# Fitting a minibinder to the exposed side chains of RsfS

How does a small protein cover a surface where aromatic and aliphatic side chains lie beside charged groups and open loop backbone? It has to shield the greasy parts from water while leaving the polar parts with partners. That is the problem at this site on ribosomal silencing factor RsfS from Candidatus Hydrogenedentes.

Target sequence: MSHTAQARADAALLEKARLVAGAVDAKKAKDIKAFDVSGLTLIADMFILCTVTSEPQLKAVTNAAREAVRDAGYAVMRVEGDHRCGWLVLDFGDIILHVFRPQAREFYDLDRLWADAPELELL

Starting minibinder, 90 residues: GIRGFPLSLAMAIVAQSNNPNFVKAFLRMIKKVRDGEIKPPEVEFTEEELEREREDLAREFAEIREKYKDDPELQELLDEAEEIVRELLR

The predicted pose of the binder on its target:
């Protein structure tokens, strides 16, 4: 892949990532963090984590993220997890969004697991 | 219903990790649950959900075991974690 083609792929990744972060922020999600995990896992290039304080907010945030990505013409692949446990995972291909209730975020502690990953500023 | 916590999704993420230290840290977290050091986000499983969780976890443990077959420390952590999970999902 040429430098120009790779630069365009990176720009599309960042555009999608900013759409996701913006959507969850607009629905008042807290503690939004983005990690470049491309060197640490094969699952995705980026994990975006956020915290919501209620189940209705969790649903609102996940719906907003899905709509923003879809409306921009990007694929929305799957939603996994269980809102009853306070953790939903939205798979956008190269980006995975994790929406947590506070106790689930603390318990699974993906922030700590990815501590060595570069953190990105999306907002 | 039976009380537990959704672990299979987390294990699937961990199983795809190329960093054995992430895997070891996650396996040690399971031990902290057994020891009462941290409290999982509990959910009430139906019998069907529990059976699916057991099947998914067995697959993920087998995958990690094969991927890191040459790491004795990780194999010991896997053995301990698998026993703990079996007790938690009984």
């Amino acid at each position: 892949m040429s430098h120009t083609a790779q630069a365009r792929a990176d720009a599309a990744l960042l555009e999608k990532a900013r759409l996701v972060a913006g959507a969850v922020d607009a629905k008042k999600a807290k503690d939004i963090k983005a990690f470049d995990v491309s060197g640490l896992t094969l699952i995705a290039d980026m994990f975006i984590l956020c915290t919501v304080t209620s189940e209705p907010q969790l649903k609102a945030v996940t719906n907003a993220a899905r709509e923003a990505v879809r409306d921009a013409g990007y694929a929305v692949m799957r939603v996994e997890g269980d809102h009853r446990c306070g953790w939903l995972v939205l798979d956008f291909g190269d980006i995975i969004l994790h929406v947590f209730r506070p106790q689930a975020r603390e318990f699974y502690d993906l922030d700590r697991l990815w501590a060595d990953a570069p953190e990105l500023e999306l907002l | 219903g039976i009380r537990g916590f959704p672990l299979s999704l987390a294990m699937a993420i961990v199983a795809q990790s190329n960093n054995p230290n992430f895997v070891k840290a996650f396996l040690r977290m399971i031990k902290k649950v057994r020891d009462g050091e941290i409290k999982p986000p509990e959910v009430e499983f139906t019998e069907e959900e529990l059976e699916r969780e057991r099947e998914d976890l067995a697959r993920e443990f087998a995958e990690i075991r094969e991927k890191y077959k040459d790491d004795p420390e990780l194999q010991e952590l896997l053995d301990e974690a698998e026993e703990i999970v079996r007790e938690l999902l009984r």

All structures and binding effects here come from evaluating computer-modelled interfaces, and none is measured. Each candidate mutates the current lead, the best binder so far, which is initially the starting design.

## L9R + R86K

The binder's L9, in helix 1, rests against target W87 and V89, while R86 in helix 4 has no steady contact. Would we regret ordering L9R + R86K?

Prediction: Probably; binding gets worse. No reliable bound arrangement emerges. A plausible cause is the cost of putting arginine's charge against two hydrophobic side chains.

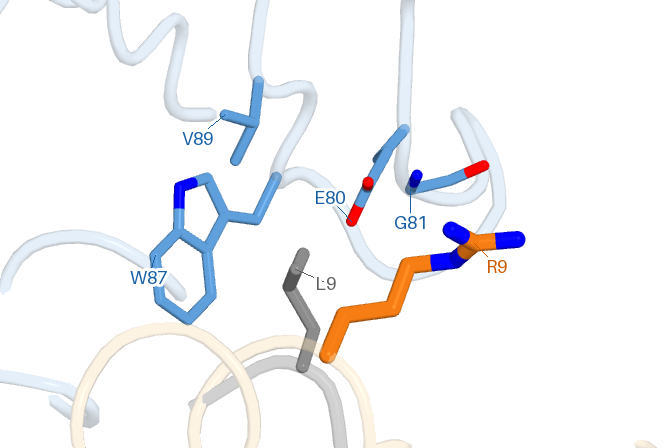
L9R, with the old side chain gray, the new one orange, and target E80, G81, W87 and V89 blue. The close-ups each come from a single predicted structure, whose polar contacts are dashed; the description keeps to bonds found in a majority of the models.

## Q16P + I30L

In helix 1, binder Q16 makes a backbone hydrogen bond to target T41 and touches I43. Binder I30, in helix 2, has no regular target partner. Should Q16P + I30L keep, gain or lose binding?

Prediction: It likely keeps it. Proline still touches target I43 but loses the hydrogen bond, which may therefore contribute little here.

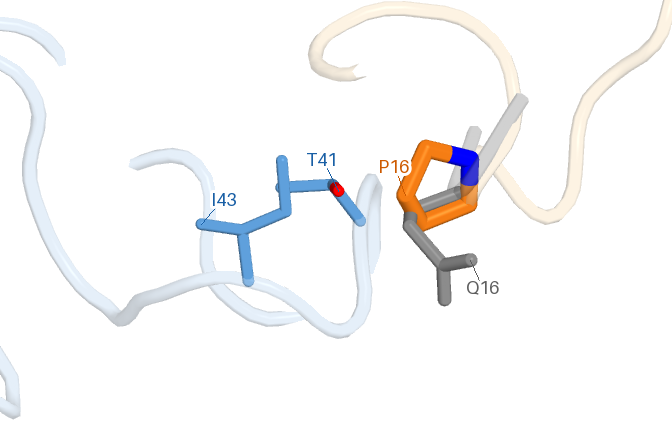
Q16P beside target T41 and I43.

## I13F + P40M

Binder I13, in helix 1, meets target F47 and W87, and the binder's loop residue P40 lies against target F107. What does I13F + P40M do to the interaction?

Prediction: Nothing notable; it holds. Phenylalanine additionally reaches target I43, V89, I96 and H98, and methionine stays on F107, while binder P41 loses target A104. Touching more residues need not mean fitting better.

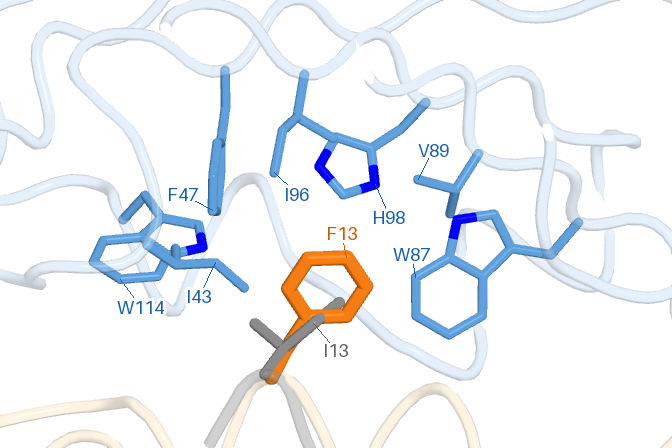
I13F among target I43, F47, W87, V89, I96, H98 and W114.

## Q16F + V43E

Binder Q16 engages target T41 and I43, while V43, on a binder strand, touches target R84 and C85. Gain, loss or no change from Q16F + V43E?

Prediction: Loss. The binder cannot be placed with confidence, so contacts cannot tell us which mutation is responsible.

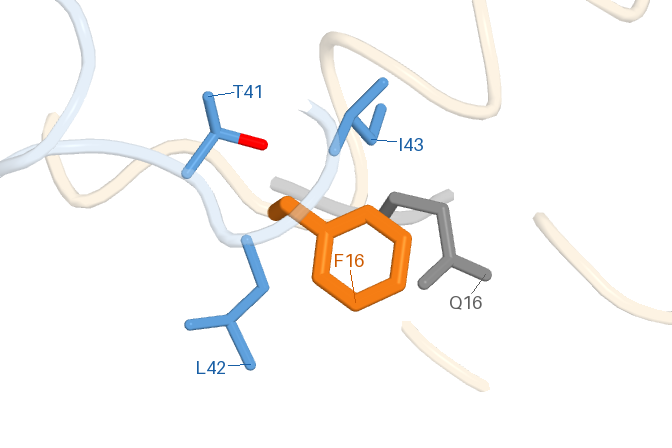
Q16F near target T41, L42 and I43.

## F5R + I13L

The binder's loop residue F5 leans on target F107, and its I13 on target F47 and W87. Is F5R + I13L an order we would regret?

Prediction: Probably, as binding weakens. The bound geometry is uncertain. Losing an aromatic pairing or reshaping the aliphatic side chain could each be the cause.

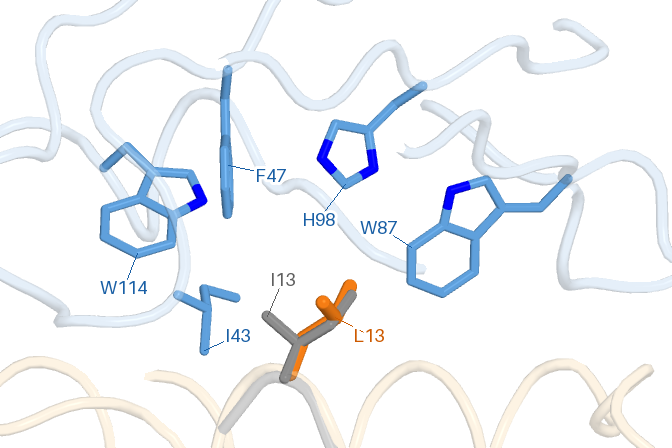
I13L with target I43, F47, W87, H98 and W114.

## P6N + R86K

Binder P6, in a loop, touches target C85 and makes a backbone hydrogen bond to Y108. Binder R86 has no steady partner. Do we expect P6N + R86K to keep, gain or lose binding?

Prediction: Likely to keep it. Asparagine preserves both contacts, and binder F45 picks up target R84. Since R86K is tolerated here, L9R looks the likelier cause of that earlier loss.

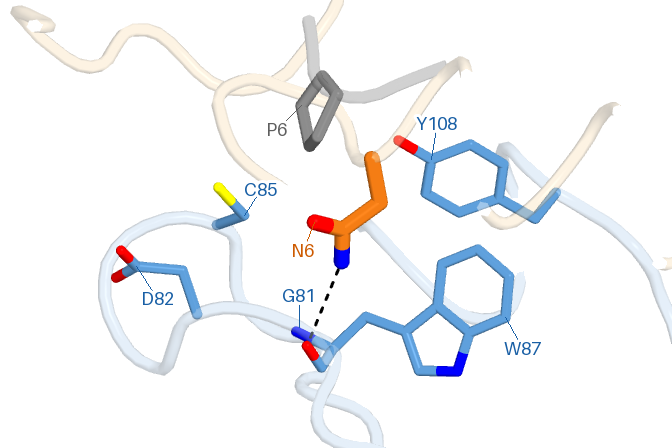
P6N near target G81, D82, C85, W87 and Y108.

## A10Y + A25M

Binder A10, in helix 1, touches target W87 and Y108, while A25 in helix 2 makes no lasting contact. What happens to the interaction with A10Y + A25M?

Prediction: It tightens greatly, and this candidate becomes the current lead. Tyrosine spans target W87, Y108, L110 and L113, and methionine reaches R112 and L113. Binder I13 gains target L110, while binder Q16 and N18 add hydrogen bonds to the target backbone at L42 and G39, respectively. The larger side chains probably fill space that alanine leaves open, though their shares of the gain cannot be separated here.

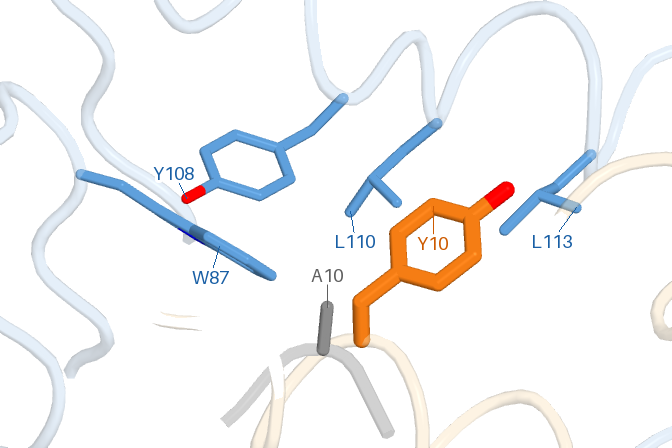
A10Y facing target W87, Y108, L110 and L113.

## N18F + N21K

The binder's loop residue N18 hydrogen-bonds to the backbone of target G39 and L40 and rests on L40. Binder N21, in helix 2, lacks a steady contact. Does N18F + N21K bring gain, loss or no change?

Prediction: No change. Phenylalanine lies along target G39 through L42, keeping the L40 backbone bond but losing the bond to G39, perhaps an even trade. Lysine finds no partner.

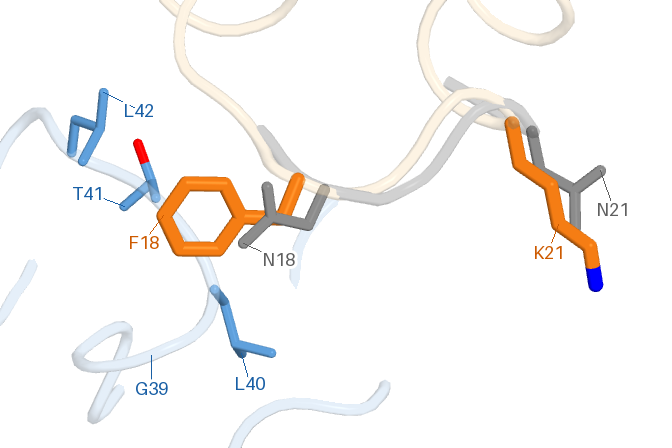
N18F + N21K with target G39, L40, T41 and L42.

## P6A + Y10P

Binder P6 engages target C85 and Y108, and binder Y10 covers target W87, Y108, L110 and L113. Would we be sorry to have ordered P6A + Y10P?

Prediction: Probably; binding gets far worse. No dependable pose appears. Proline removes the aromatic ring and a backbone hydrogen-bond donor, so it may disturb both the packing and helix 1.

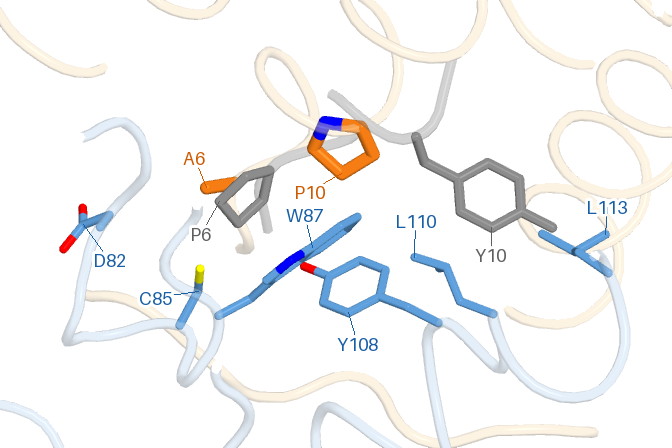
P6A + Y10P with target D82, C85, W87, Y108, L110 and L113.

## Y10L + V33I

Binder Y10 bridges from target W87 to Y108, L110 and L113, while binder V33, in helix 2, touches target F107. Is binding kept, gained or lost with Y10L + V33I?

Prediction: Likely lost, by a wide margin. Isoleucine stays on target F107, but leucine reaches only W87, and hydrogen bonds to target Y108 and G39 disappear. Hydrophobicity alone seems insufficient at position 10.

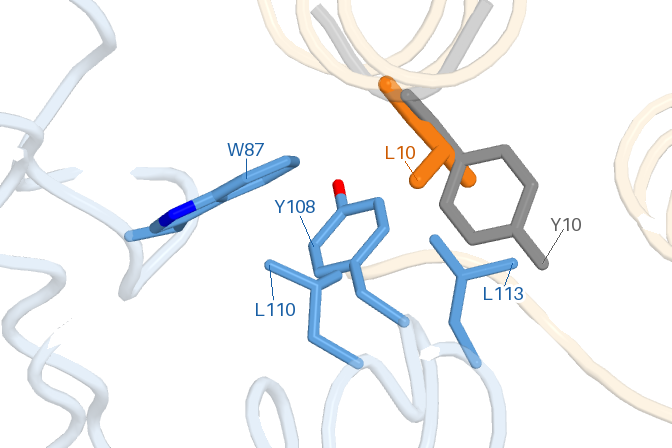
Y10L beside target W87, Y108, L110 and L113.

## N18F + M29K

Binder N18 bonds to target G39 and L40, and binder M29, in helix 2, rests on target F107. How does the interaction respond to N18F + M29K?

Prediction: It holds, with little change. Phenylalanine again follows the target loop. Lysine touches target F107 and hydrogen-bonds to its backbone, suggesting that its long carbon chain can stand in for methionine.

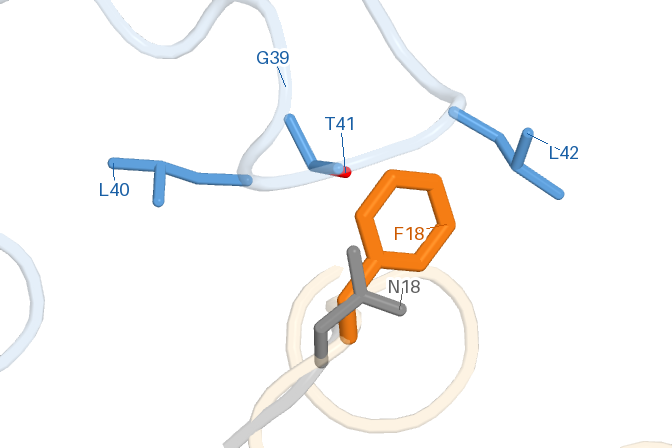
N18F alongside target G39, L40, T41 and L42.

## P6N + P40G

Of these two binder loop prolines, P6 engages target C85 and Y108, and P40 meets target F107. Gain, loss or no change from P6N + P40G?

Prediction: A large loss. Asparagine shifts onto target W87 and Y108 without the hydrogen bond, and glycine only grazes Q103. Target F107 loses both binder F5 and position 40. P6N is tolerated in the starting design, so glycine's flexibility is a suspect, but asparagine may also suit this lead less well.

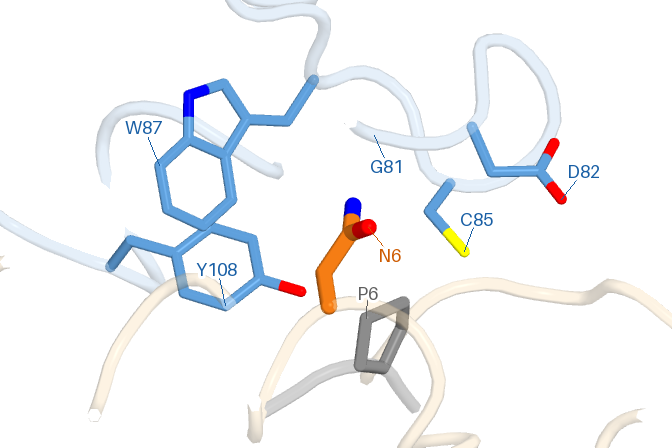
P6N with target G81, D82, C85, W87 and Y108.

## I13W + M25T

In the current lead, I13 nestles among target I43, F47, W87, L110 and W114, and binder M25 covers target R112 and L113. What does I13W + M25T do to the interaction?

Prediction: It loosens it severely. Tryptophan keeps target I43 but otherwise moves to V89, D91, I96, H98 and E80, hydrogen-bonding to the last. Threonine scarcely reaches target R112. One side chain may be too bulky and the other too short.

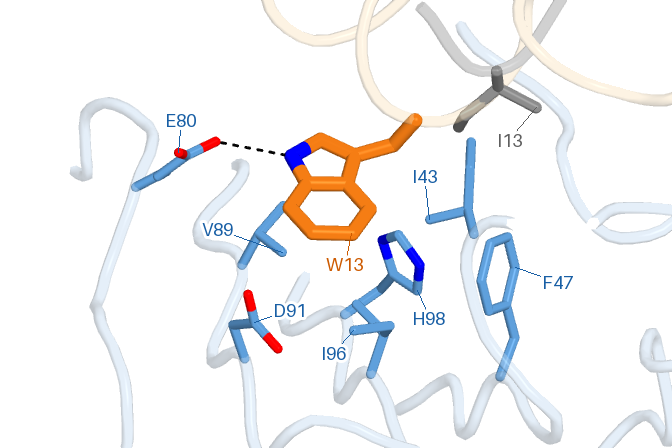
I13W among target I43, F47, E80, V89, D91, I96 and H98.

## P6N + M29L

Binder P6 contacts target C85 and Y108, and binder M29 lies on target F107. Would ordering P6N + M29L be cause for regret?

Prediction: Probably; binding falls sharply. The bond to target Y108 and the contact with F107 survive, but asparagine leaves C85. Binder Y10 loses target L113, and binder I13 loses target I43 and L110. Helix 1 may be sitting differently, and this second loss with P6N raises suspicion of that mutation in this lead.

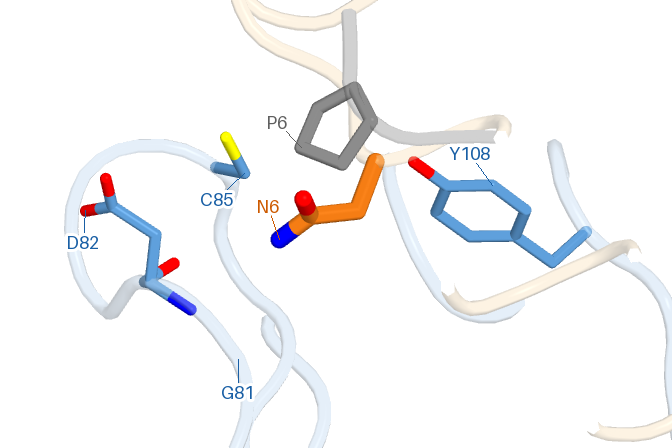
P6N beside target G81, D82, C85 and Y108.

## Y10A + E44R

Binder Y10 spans target W87, Y108, L110 and L113, while E44, on a binder strand, makes a backbone hydrogen bond to target R84. Should Y10A + E44R keep, gain or lose binding?

Prediction: It likely loses a great deal. Alanine cannot reach target L110 or L113, and the bonds to L42 and G39 vanish, while the R84 bond remains. This points to the missing ring, although placing arginine near target R84 could also cost something.

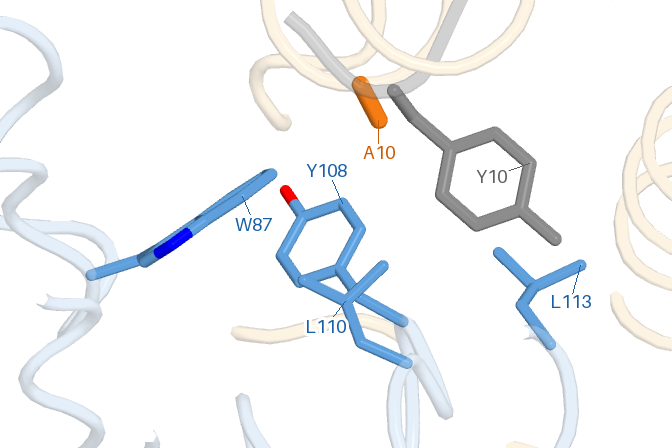
Y10A facing target W87, Y108, L110 and L113.

## N18F + L57V

Binder N18 holds the target backbone at G39 and L40, whereas binder L57, in helix 3, has no steady target contact. Is N18F + L57V a gain, a loss or neither?

Prediction: A gain, making this candidate the current lead. Phenylalanine covers target G39 through L42 and keeps the L40 bond, valine finds no target partner, and binder I13 loses target F47. N18F makes the same contacts in two neutral candidates, so they do not explain the gain. L57V might act indirectly.

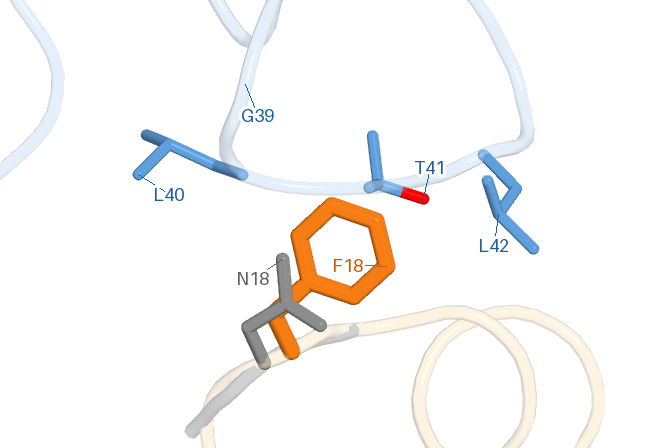
N18F near target G39, L40, T41 and L42.

## Y10R + E44R

In this lead, Y10 still covers target W87, Y108, L110 and L113, and binder E44 bonds to target R84. What becomes of the interaction with Y10R + E44R?

Prediction: It loosens. Binder R10 misses target L110 but keeps the other partners and hydrogen-bonds to the Y108 backbone. The bond to target R84 persists, and binder S17 adds one to target T41. Arginine's long chain seems only a partial substitute for the ring, with E44R's share unresolved.

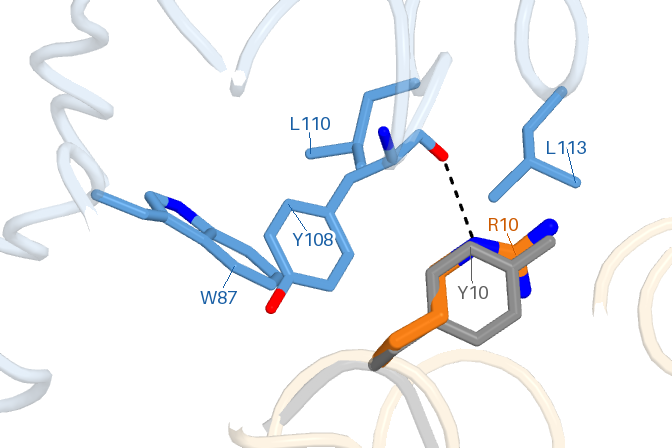
Y10R with target W87, Y108, L110 and L113.

## V43M + E44M

On the binder strand, V43 touches target R84 and C85, and E44 supplies the backbone bond to target R84. Would we regret ordering V43M + E44M?

Prediction: Not really; binding is about the same. Binder M43 adds target D82, and the backbone bond remains, presumably because it needs no particular side chain.

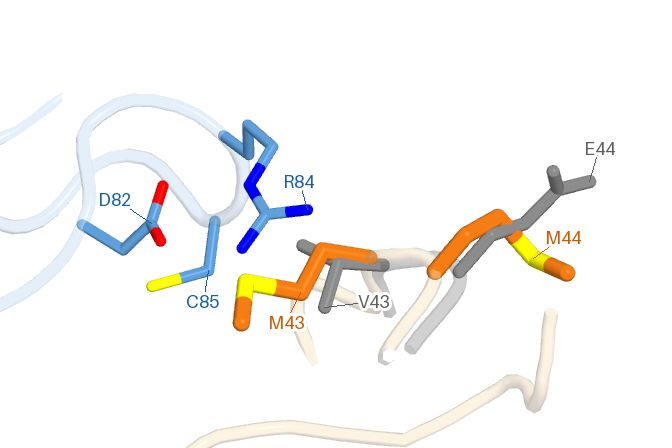
V43M + E44M beside target D82, R84 and C85.

## F22M + M29Y

In the binder's helix 2, F22 sits against target L113 and W114, and M29 against target F107. Do we expect F22M + M29Y to keep, gain or lose binding?

Prediction: Likely to lose it, and substantially. Both positions retain their partners, and tyrosine adds a bond to the target F107 backbone. However, binder P6 loses its bond to target Y108, binder Y10 loses target L113, and binder M25 loses target R112. The new shapes may displace their neighbours.

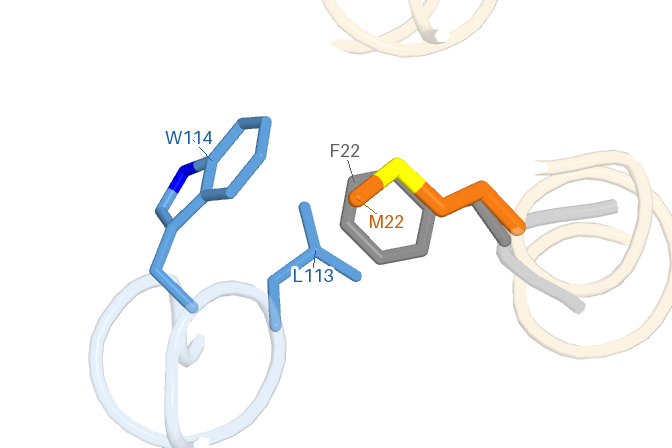
F22M against target L113 and W114.

## What RsfS wants from a binder

The best design overall carries A10Y + N18F + A25M + L57V. Its interface is modelled with confidence, and it is predicted to bind far better than the start.

Final sequence: GIRGFPLSLYMAIVAQSFNPNFVKMFLRMIKKVRDGEIKPPEVEFTEEELEREREDVAREFAEIREKYKDDPELQELLDEAEEIVRELLR

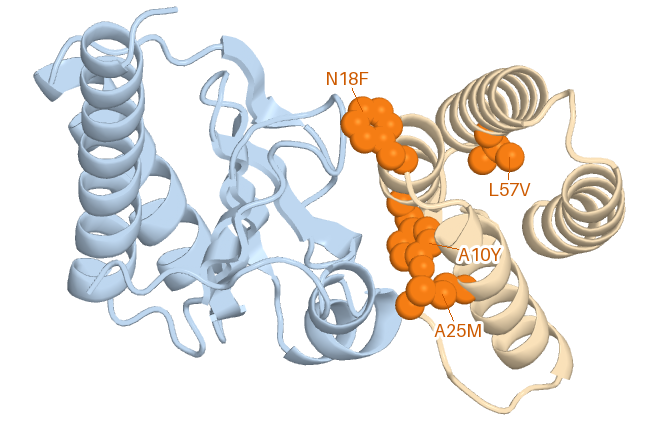
The final complex, with the target pale blue, the binder pale orange and side chains that differ from the start as orange spheres.

The predictions favor tyrosine at binder position 10, bridging target W87, Y108, L110 and L113, together with a long side chain such as methionine at 25 over target R112 and L113. Around these, they favor keeping the binder's hydrophobic L9, I13 and F22, along with F5 and P40 against target F107.

At the edges, the favored design keeps P6 and makes backbone hydrogen bonds with target L40, T41, L42 and R84. Phenylalanine at binder position 18 fits along the target loop, although its predicted benefit appears only alongside L57V. Binder positions 43 and 44 both accept methionine.

The predictions argue against leucine, alanine, proline or arginine at binder position 10, arginine at 5 or 9, and the pairs Q16F + V43E, I13W + M25T, F22M + M29Y, P6N + P40G and P6N + M29L. Because every candidate carries two mutations, blame on any single residue is an inference. Overall, the predictions favor preserving the central hydrophobic fit over adding contacts that disturb it.